Side-chain replacements in an antibody Fv directed at a Bacillus cereus group glutaredoxin family protein

The starting design is an antibody Fv that adopts no reliable pose on its target, a glutaredoxin family protein from the Bacillus cereus group. All structures and binding effects described here are computed predictions, not experimental findings.

Target: MKTVIVYTKNNCPECEKVKFNLQWLPPEVKESHTFEYRNIDENKTHAEDLDDMGYSSVPVTFIEGEEEERVVGFQMGELQDLFGI

Starting design: VH: QVQLVQSGAEVKKPGASVKVSCKAFGYTFTDDRIHWVRQAPGQGLEWVGWINPDTGRTRYAQKFQGRVTMTRDTSISTAYMELSRLRSDDTAVYYCARTEIRTRTYFESWGQGTMVTVSS VL: DIQMTQSPSSVSASVGDRVTIACQASQYIDLSFNWYQQRPGKAPQLLIYKVSTLESGVPSRFSGSGSGTDFTLTINSLQPEDFATYYCQQRWFKTATFGGGTKLEIK

Structure prediction before any mutation:
Amino acid sequence: MKTVIVYTKNNCPECEKVKFNLQWLPPEVKESHTFEYRNIDENKTHAEDLDDMGYSSVPVTFIEGEEEERVVGFQMGELQDLFGI
Amino acid sequence: QVQLVQSGAEVKKPGASVKVSCKAFGYTFTDDRIHWVRQAPGQGLEWVGWINPDTGRTRYAQKFQGRVTMTRDTSISTAYMELSRLRSDDTAVYYCARTEIRTRTYFESWGQGTMVTVSS
Amino acid sequence: DIQMTQSPSSVSASVGDRVTIACQASQYIDLSFNWYQQRPGKAPQLLIYKVSTLESGVPSRFSGSGSGTDFTLTINSLQPEDFATYYCQQRWFKTATFGGGTKLEIK
Repeated sequence: MKTVIVYTKNNCPECEKVKFNLQWLPPEVKESHTFEYRNIDENKTHAEDLDDMGYSSVPVTFIEGEEEERVVGFQMGELQDLFGI
Repeated sequence: QVQLVQSGAEVKKPGASVKVSCKAFGYTFTDDRIHWVRQAPGQGLEWVGWINPDTGRTRYAQKFQGRVTMTRDTSISTAYMELSRLRSDDTAVYYCARTEIRTRTYFESWGQGTMVTVSS
Repeated sequence: DIQMTQSPSSVSASVGDRVTIACQASQYIDLSFNWYQQRPGKAPQLLIYKVSTLESGVPSRFSGSGSGTDFTLTINSLQPEDFATYYCQQRWFKTATFGGGTKLEIK
């Protein structure tokens, strides 16, 4: 079971596009992953962690332990590649 | 204290392969990425790729795709980079480097480098 | 791949001078940008990460600035030990690429 981490913020249209696309992943992908949303407006530690990665904006999506494969912003093809589809 | 110790210099002929090792000390080997960077004589730094020692997952620079293979042996905390079908312009010092554990955004520790000379 | 264009390729300067080195990314990379110093015969060492944060032990005469695509390393009051080659690096996406380097020579 792999954890997918998504950094988000309030009032973020790009974040909603990511969330929507993750909801439509194939069932076998969704069943093999846990999804964790980290809202940087709700938790300062999330904002600090994102800044330490060198990013000033959201969304940022990656599989825990594979941060170098992260997808910045809403990138449909990159999100599909993350899951091997 | 963190230390990356690389294998010794290699002399190879064109068409051969070379395998460079990088042994890690002073940290949990599976917690960090190992990157490989090369530097031809008098030239700049060129990123070759990385390996995640925990999973074995790799990513290579497009230039090296199909010629480079990165592996590791977690029982001896050692990463390997193998470059095949060598040519004279592969002559370089090859470094391994460790990504900072918390952010994984910069190369904090570097090996001493391994000179690989490719000559006919 | 993201290309990092570094300028100048070399610069000659005197002790006490102010030196500025530029680096441009071929696309937006936010703050995912670092500077390395390489002394002759040595492996590179991290100098500045996240654009402007000095690594521990780096003198305050070094500073970094920029964002997005355009980045600058500045050395105020150049010292003899600053003779080295400087490399910029992007870490924005799934790869890392370096600029071509700037060799700093002391007159």

Antibody residues are marked HC (heavy chain) or LC (light chain) and numbered sequentially along each chain. Each variant is made from, and compared with, the best design so far, called the parent.

(1) Against the parent, HC Arg59Asp/LC Ser32Gly is predicted to lose on binding. Neither design is placed reliably, so contacts cannot explain the result, and the charge reversal in CDR-H2 cannot be separated from the loss of a side chain in CDR-L1. Both replacements are dropped.

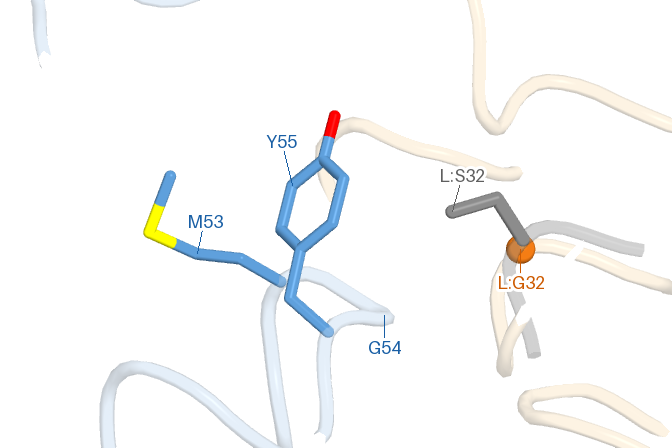
LC Ser32Gly with target Met53, Gly54 and Tyr55, showing the old side chain in gray, the new in orange and target residues in blue. These views use one predicted model apiece and draw its polar contacts as dashes; the description keeps to bonds found in a majority of the models.

(2) The variant with LC Arg91Asn is expected to underperform the parent. A long, positive side chain in CDR-L3 becomes a short, neutral amide, but the pose remains uncertain and offers no structural explanation. The starting design remains the parent.

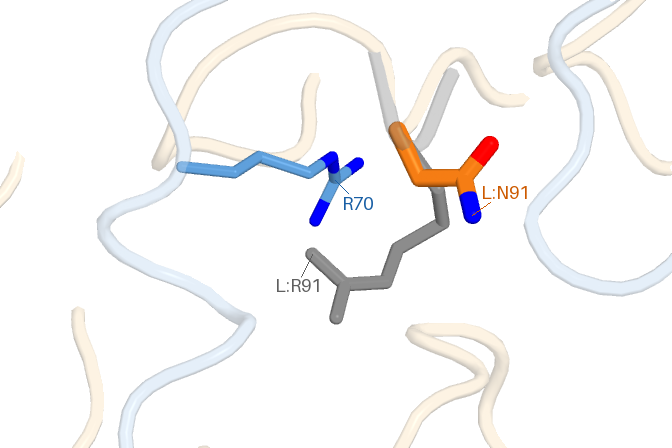
LC Arg91Asn with target Arg70.

(3) HC Ile101Lys/LC Trp92Thr is computed to be affinity-enhancing and becomes the parent. A defined pose now appears, in which LC Thr92 rests against target Tyr55 and hydrogen-bonds to it through its own backbone. HC Lys101, in CDR-H3, has no consistent partner. Less bulk in CDR-L3 or more positive charge near an acidic target might help, but neither replacement is tested alone.

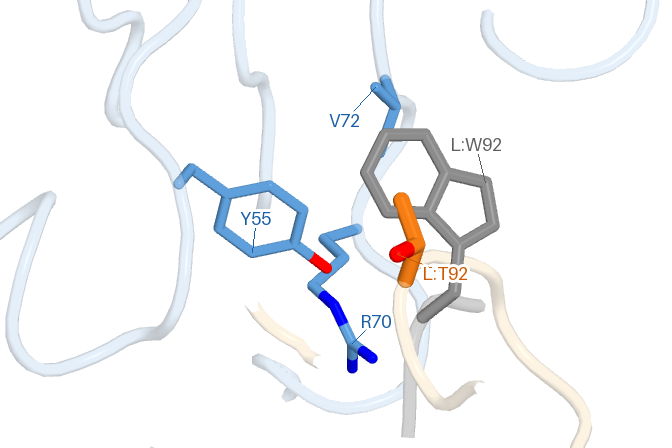
LC Trp92Thr with target Tyr55, Arg70 and Val72.

(4) LC Asp30Ser merits attention because it greatly impairs predicted binding. In the parent, this CDR-L1 aspartate lies against target Tyr55 and Ser56, hydrogen-bonding to the Ser56 side chain and the backbone of Ser56 and Ser57. With serine, the pose becomes uncertain. A lone hydroxyl probably cannot replace a carboxylate that accepts several bonds, and aspartate stays.

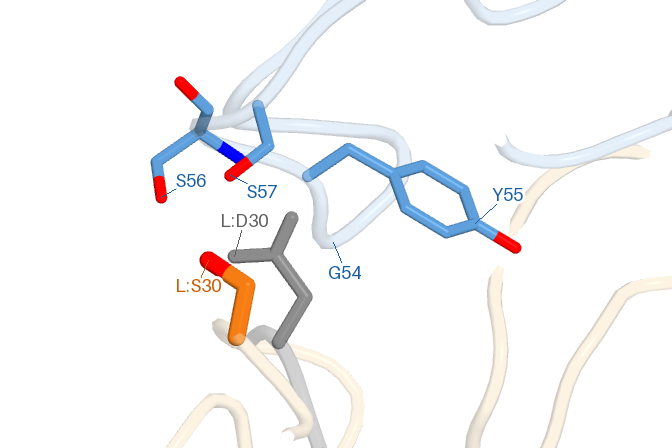
LC Asp30Ser, laid onto the parent's pose, with target Gly54, Tyr55, Ser56 and Ser57.

(5) Against the parent, HC Trp50Lys/HC Arg59His is predicted to lose heavily. These CDR-H2 replacements remove a ring that leans on target Glu68 and an arginine that forms a salt bridge with target Glu69, and no dependable pose remains. Either loss could be responsible, and neither replacement is kept.

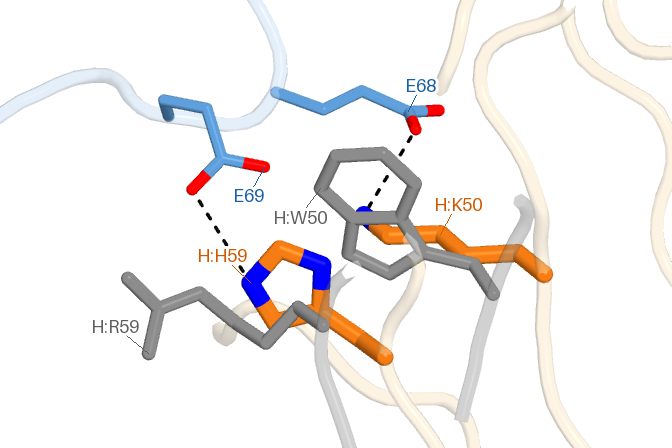
HC Trp50Lys/HC Arg59His with target Glu68 and Glu69.

(6) The variant with HC Arg33Thr is expected to outbind the parent by a wide margin and succeeds it. The CDR-H1 arginine forms a salt bridge with target Glu68 and a hydrogen bond to the backbone of target Gly65. Threonine instead hydrogen-bonds to Glu68 while still lying against it. HC Asn52 and HC Arg102 also gain contact with that glutamate, although CDR-L3 loses some contacts with target Glu69 and Arg70. The smaller side chain plausibly lets its neighbors close around Glu68.

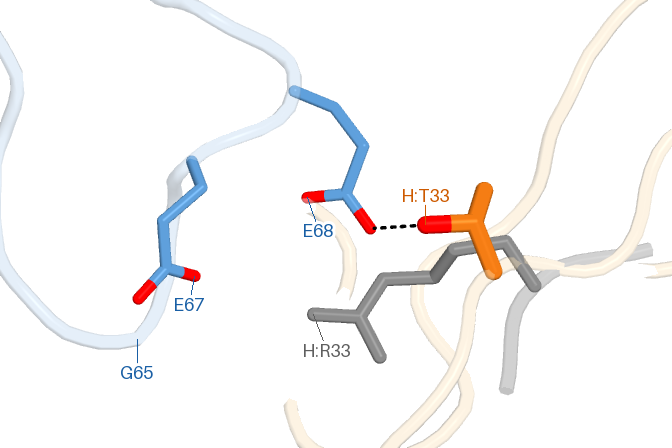
HC Arg33Thr with target Gly65, Glu67 and Glu68.

(7) LC Asp30Asn is computed to be strongly affinity-reducing and is discarded. The Fv takes a different pose, with the asparagine meeting target Glu64 and Glu66 instead of the Tyr55 to Ser57 stretch. Since asparagine is close to aspartate in size, and serine also fares badly, the carboxylate itself seems to matter.

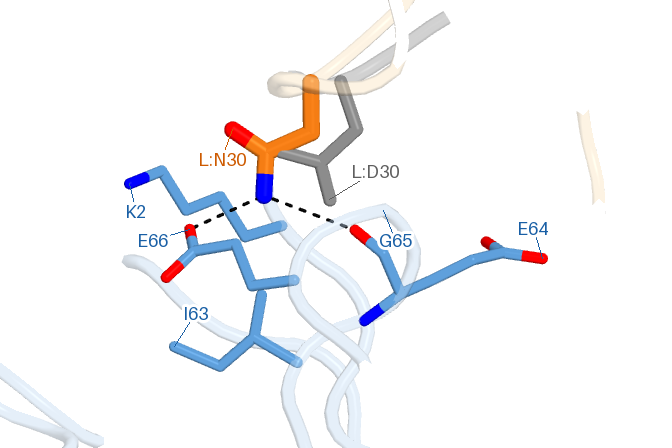
LC Asp30Asn, with the parent laid onto the new pose, and target Lys2, Ile63, Glu64, Gly65 and Glu66.

(8) HC Asn52Lys is of interest because it sharply weakens modelled binding. Lysine preserves this CDR-H2 position's hydrogen bond to the backbone of target Gly65, but neither bonds to nor lies against target Glu68. HC Arg57 and HC Arg102 also lose contacts. A compact amide apparently suits this site better than a long cation, despite the acidic surroundings, and the parent stands.

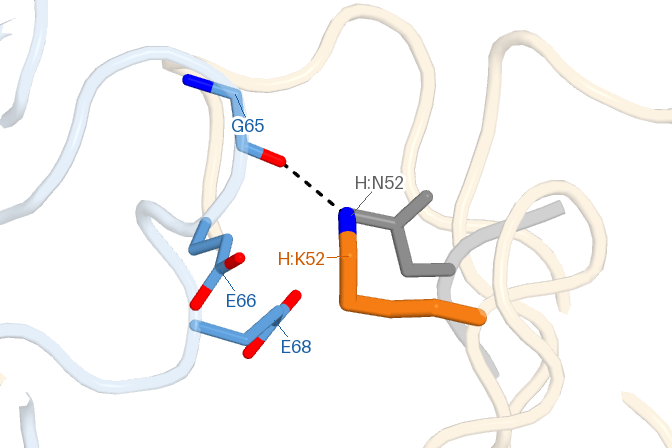
HC Asn52Lys with target Gly65, Glu66 and Glu68.

(9) Against the parent, HC Arg102Val is predicted to lose by a large margin. The CDR-H3 arginine runs along target Glu67 and Glu68, forms a salt bridge with the former, and bonds through its backbone to target Arg70. Valine only grazes target Met53 and Glu67, and neighboring HC Thr103 loses its contacts too. Valine probably lacks both the reach and the charge required, so arginine stays.

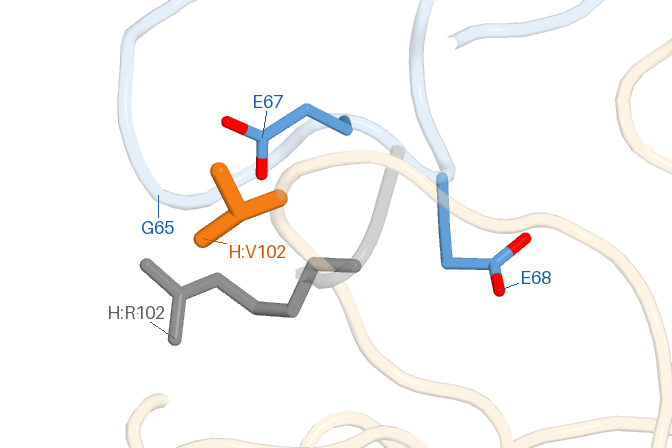
HC Arg102Val with target Gly65, Glu67 and Glu68.

(10) The variant with HC Asn52Glu is expected to fall far short of the parent and is set aside. Glutamate still touches target Glu68, but the hydrogen bonds to it and to target Gly65 disappear, as do backbone bonds from CDR-H3 to target Arg70. Repulsion may contribute, yet the poor showing of both charges suggests that asparagine's size and bonding geometry matter more.

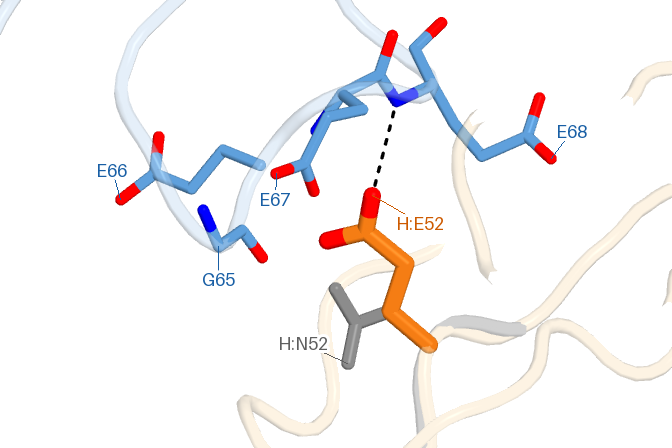
HC Asn52Glu with target Gly65, Glu66, Glu67 and Glu68.

(11) HC Thr55Ile is computed to be roughly affinity-neutral, leaving the parent unchanged. Threonine in CDR-H2 merely brushes target Gly65, whereas isoleucine settles against target Glu66. A hydrophobic contact with a charged side chain presumably offers little here.

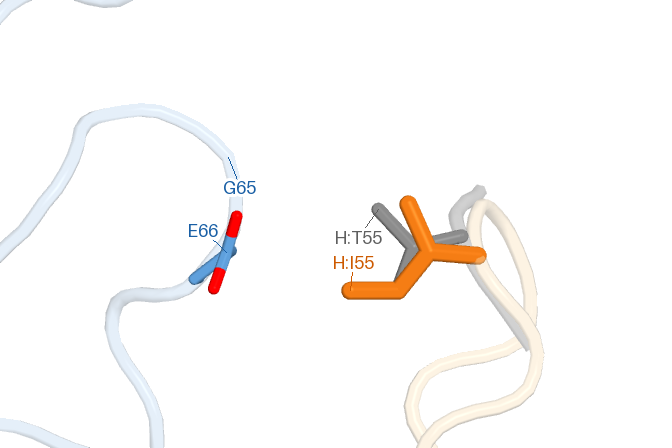
HC Thr55Ile with target Gly65 and Glu66.

(12) HC Arg102Phe deserves a look because it severely impairs predicted binding. The ring maintains contact with target Glu67 and Glu68, and the backbone bond to target Arg70 survives. The salt bridge to Glu67 is lost, however, along with a hydrogen bond from LC Arg91 to the Glu68 backbone. Taken with valine, this suggests that bulk cannot substitute for arginine's charged tip. The replacement is dropped.

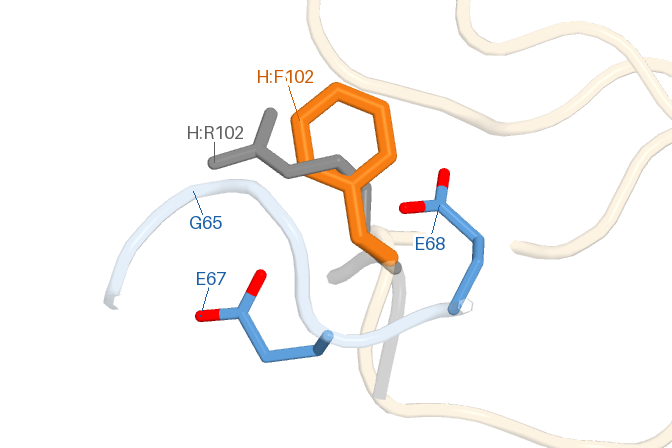
HC Arg102Phe with target Gly65, Glu67 and Glu68.

(13) Against the parent, HC Thr103Val is predicted to bind far more weakly. Both CDR-H3 side chains sit against target Met53 and Glu67, but with valine the backbone hydrogen bond to target Arg70 is absent. Their shapes are similar, so the hydroxyl may help position the loop, though the contacts only partly explain so large an effect. Threonine is retained.

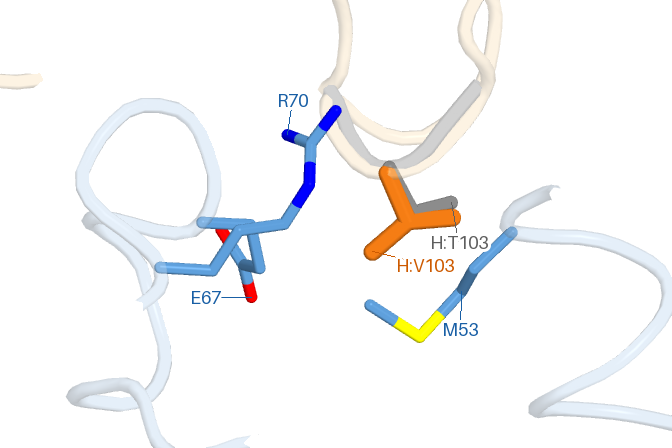
HC Thr103Val with target Met53, Glu67 and Arg70.

(14) The variant with LC Thr92Tyr is expected to outbind the parent and is carried forward. Tyrosine keeps the backbone hydrogen bond to target Tyr55 and adds close contact with that residue and target Val72. Covering this hydrophobic patch plausibly outweighs losses elsewhere, including the backbone bond from HC Arg102 to target Arg70. It also cautions against blaming bulk alone for the starting design's showing with tryptophan here.

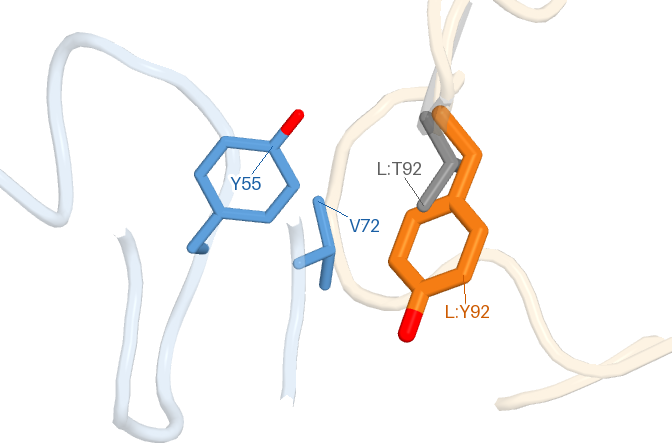
LC Thr92Tyr with target Tyr55 and Val72.

(15) HC Thr33Val/LC Arg91Lys is computed to be affinity-reducing and is not adopted. Valine loses threonine's hydrogen bond to target Glu68 and scarcely reaches it. Lysine gives up arginine's bond to the Glu68 backbone and its close fit against target Arg70, while remaining near that like charge. Either replacement could account for the decline.

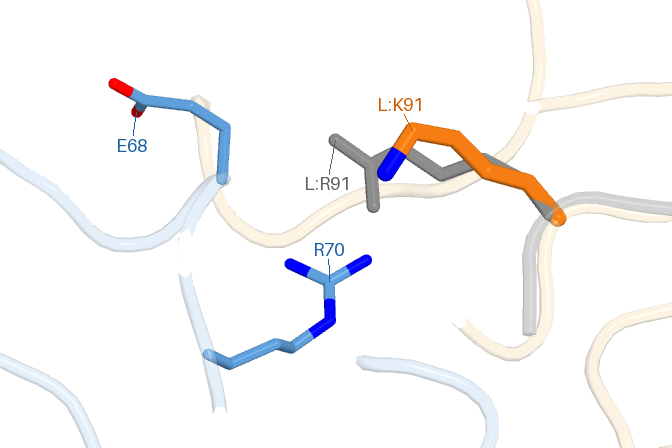
LC Arg91Lys with target Glu68 and Arg70.

The best design overall is variant 14, which differs from the start by HC Arg33Thr/HC Ile101Lys/LC Trp92Tyr. It has a well-defined modelled interface and far better predicted binding than the starting design.

Final design: VH: QVQLVQSGAEVKKPGASVKVSCKAFGYTFTDDTIHWVRQAPGQGLEWVGWINPDTGRTRYAQKFQGRVTMTRDTSISTAYMELSRLRSDDTAVYYCARTEKRTRTYFESWGQGTMVTVSS VL: DIQMTQSPSSVSASVGDRVTIACQASQYIDLSFNWYQQRPGKAPQLLIYKVSTLESGVPSRFSGSGSGTDFTLTINSLQPEDFATYYCQQRYFKTATFGGGTKLEIK

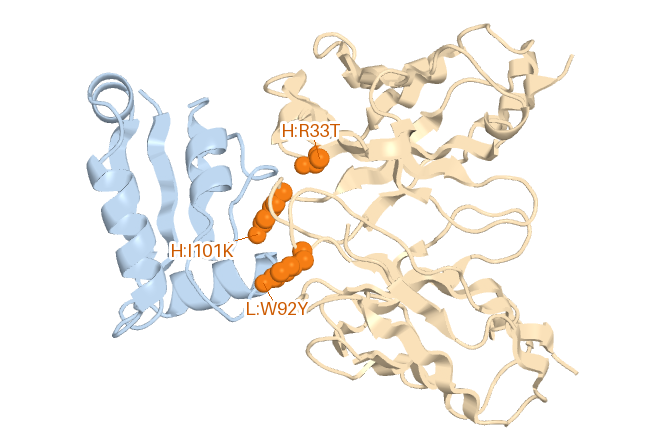
The final complex, with the target pale blue, the Fv pale orange and side chains that differ from the start as orange spheres.

The predictions favor a binder that holds two target loops. On the acidic stretch from Gly65 to Glu69, they favor compact hydrogen-bonding residues, HC Thr33 and HC Asn52, beside the ring of HC Trp50 around target Glu68. Positive side chains serve on either side, with HC Arg102 meeting target Glu67, and HC Arg57, HC Arg59 and LC Lys94 meeting target Glu69. Next to target Met53 and Arg70, HC Thr103 is preferred to its nonpolar counterpart.

On the target loop from Gly54 to Ser57, the predictions favor a carboxylate at LC 30, with tyrosine at LC 92 spanning target Tyr55 and Val72. They disfavor neutralizing LC Asp30, making HC 102 or HC 103 nonpolar, and placing long charged side chains at HC 33 or HC 52. Even on this acidic surface, positive charge appears to help only where the side chain fits.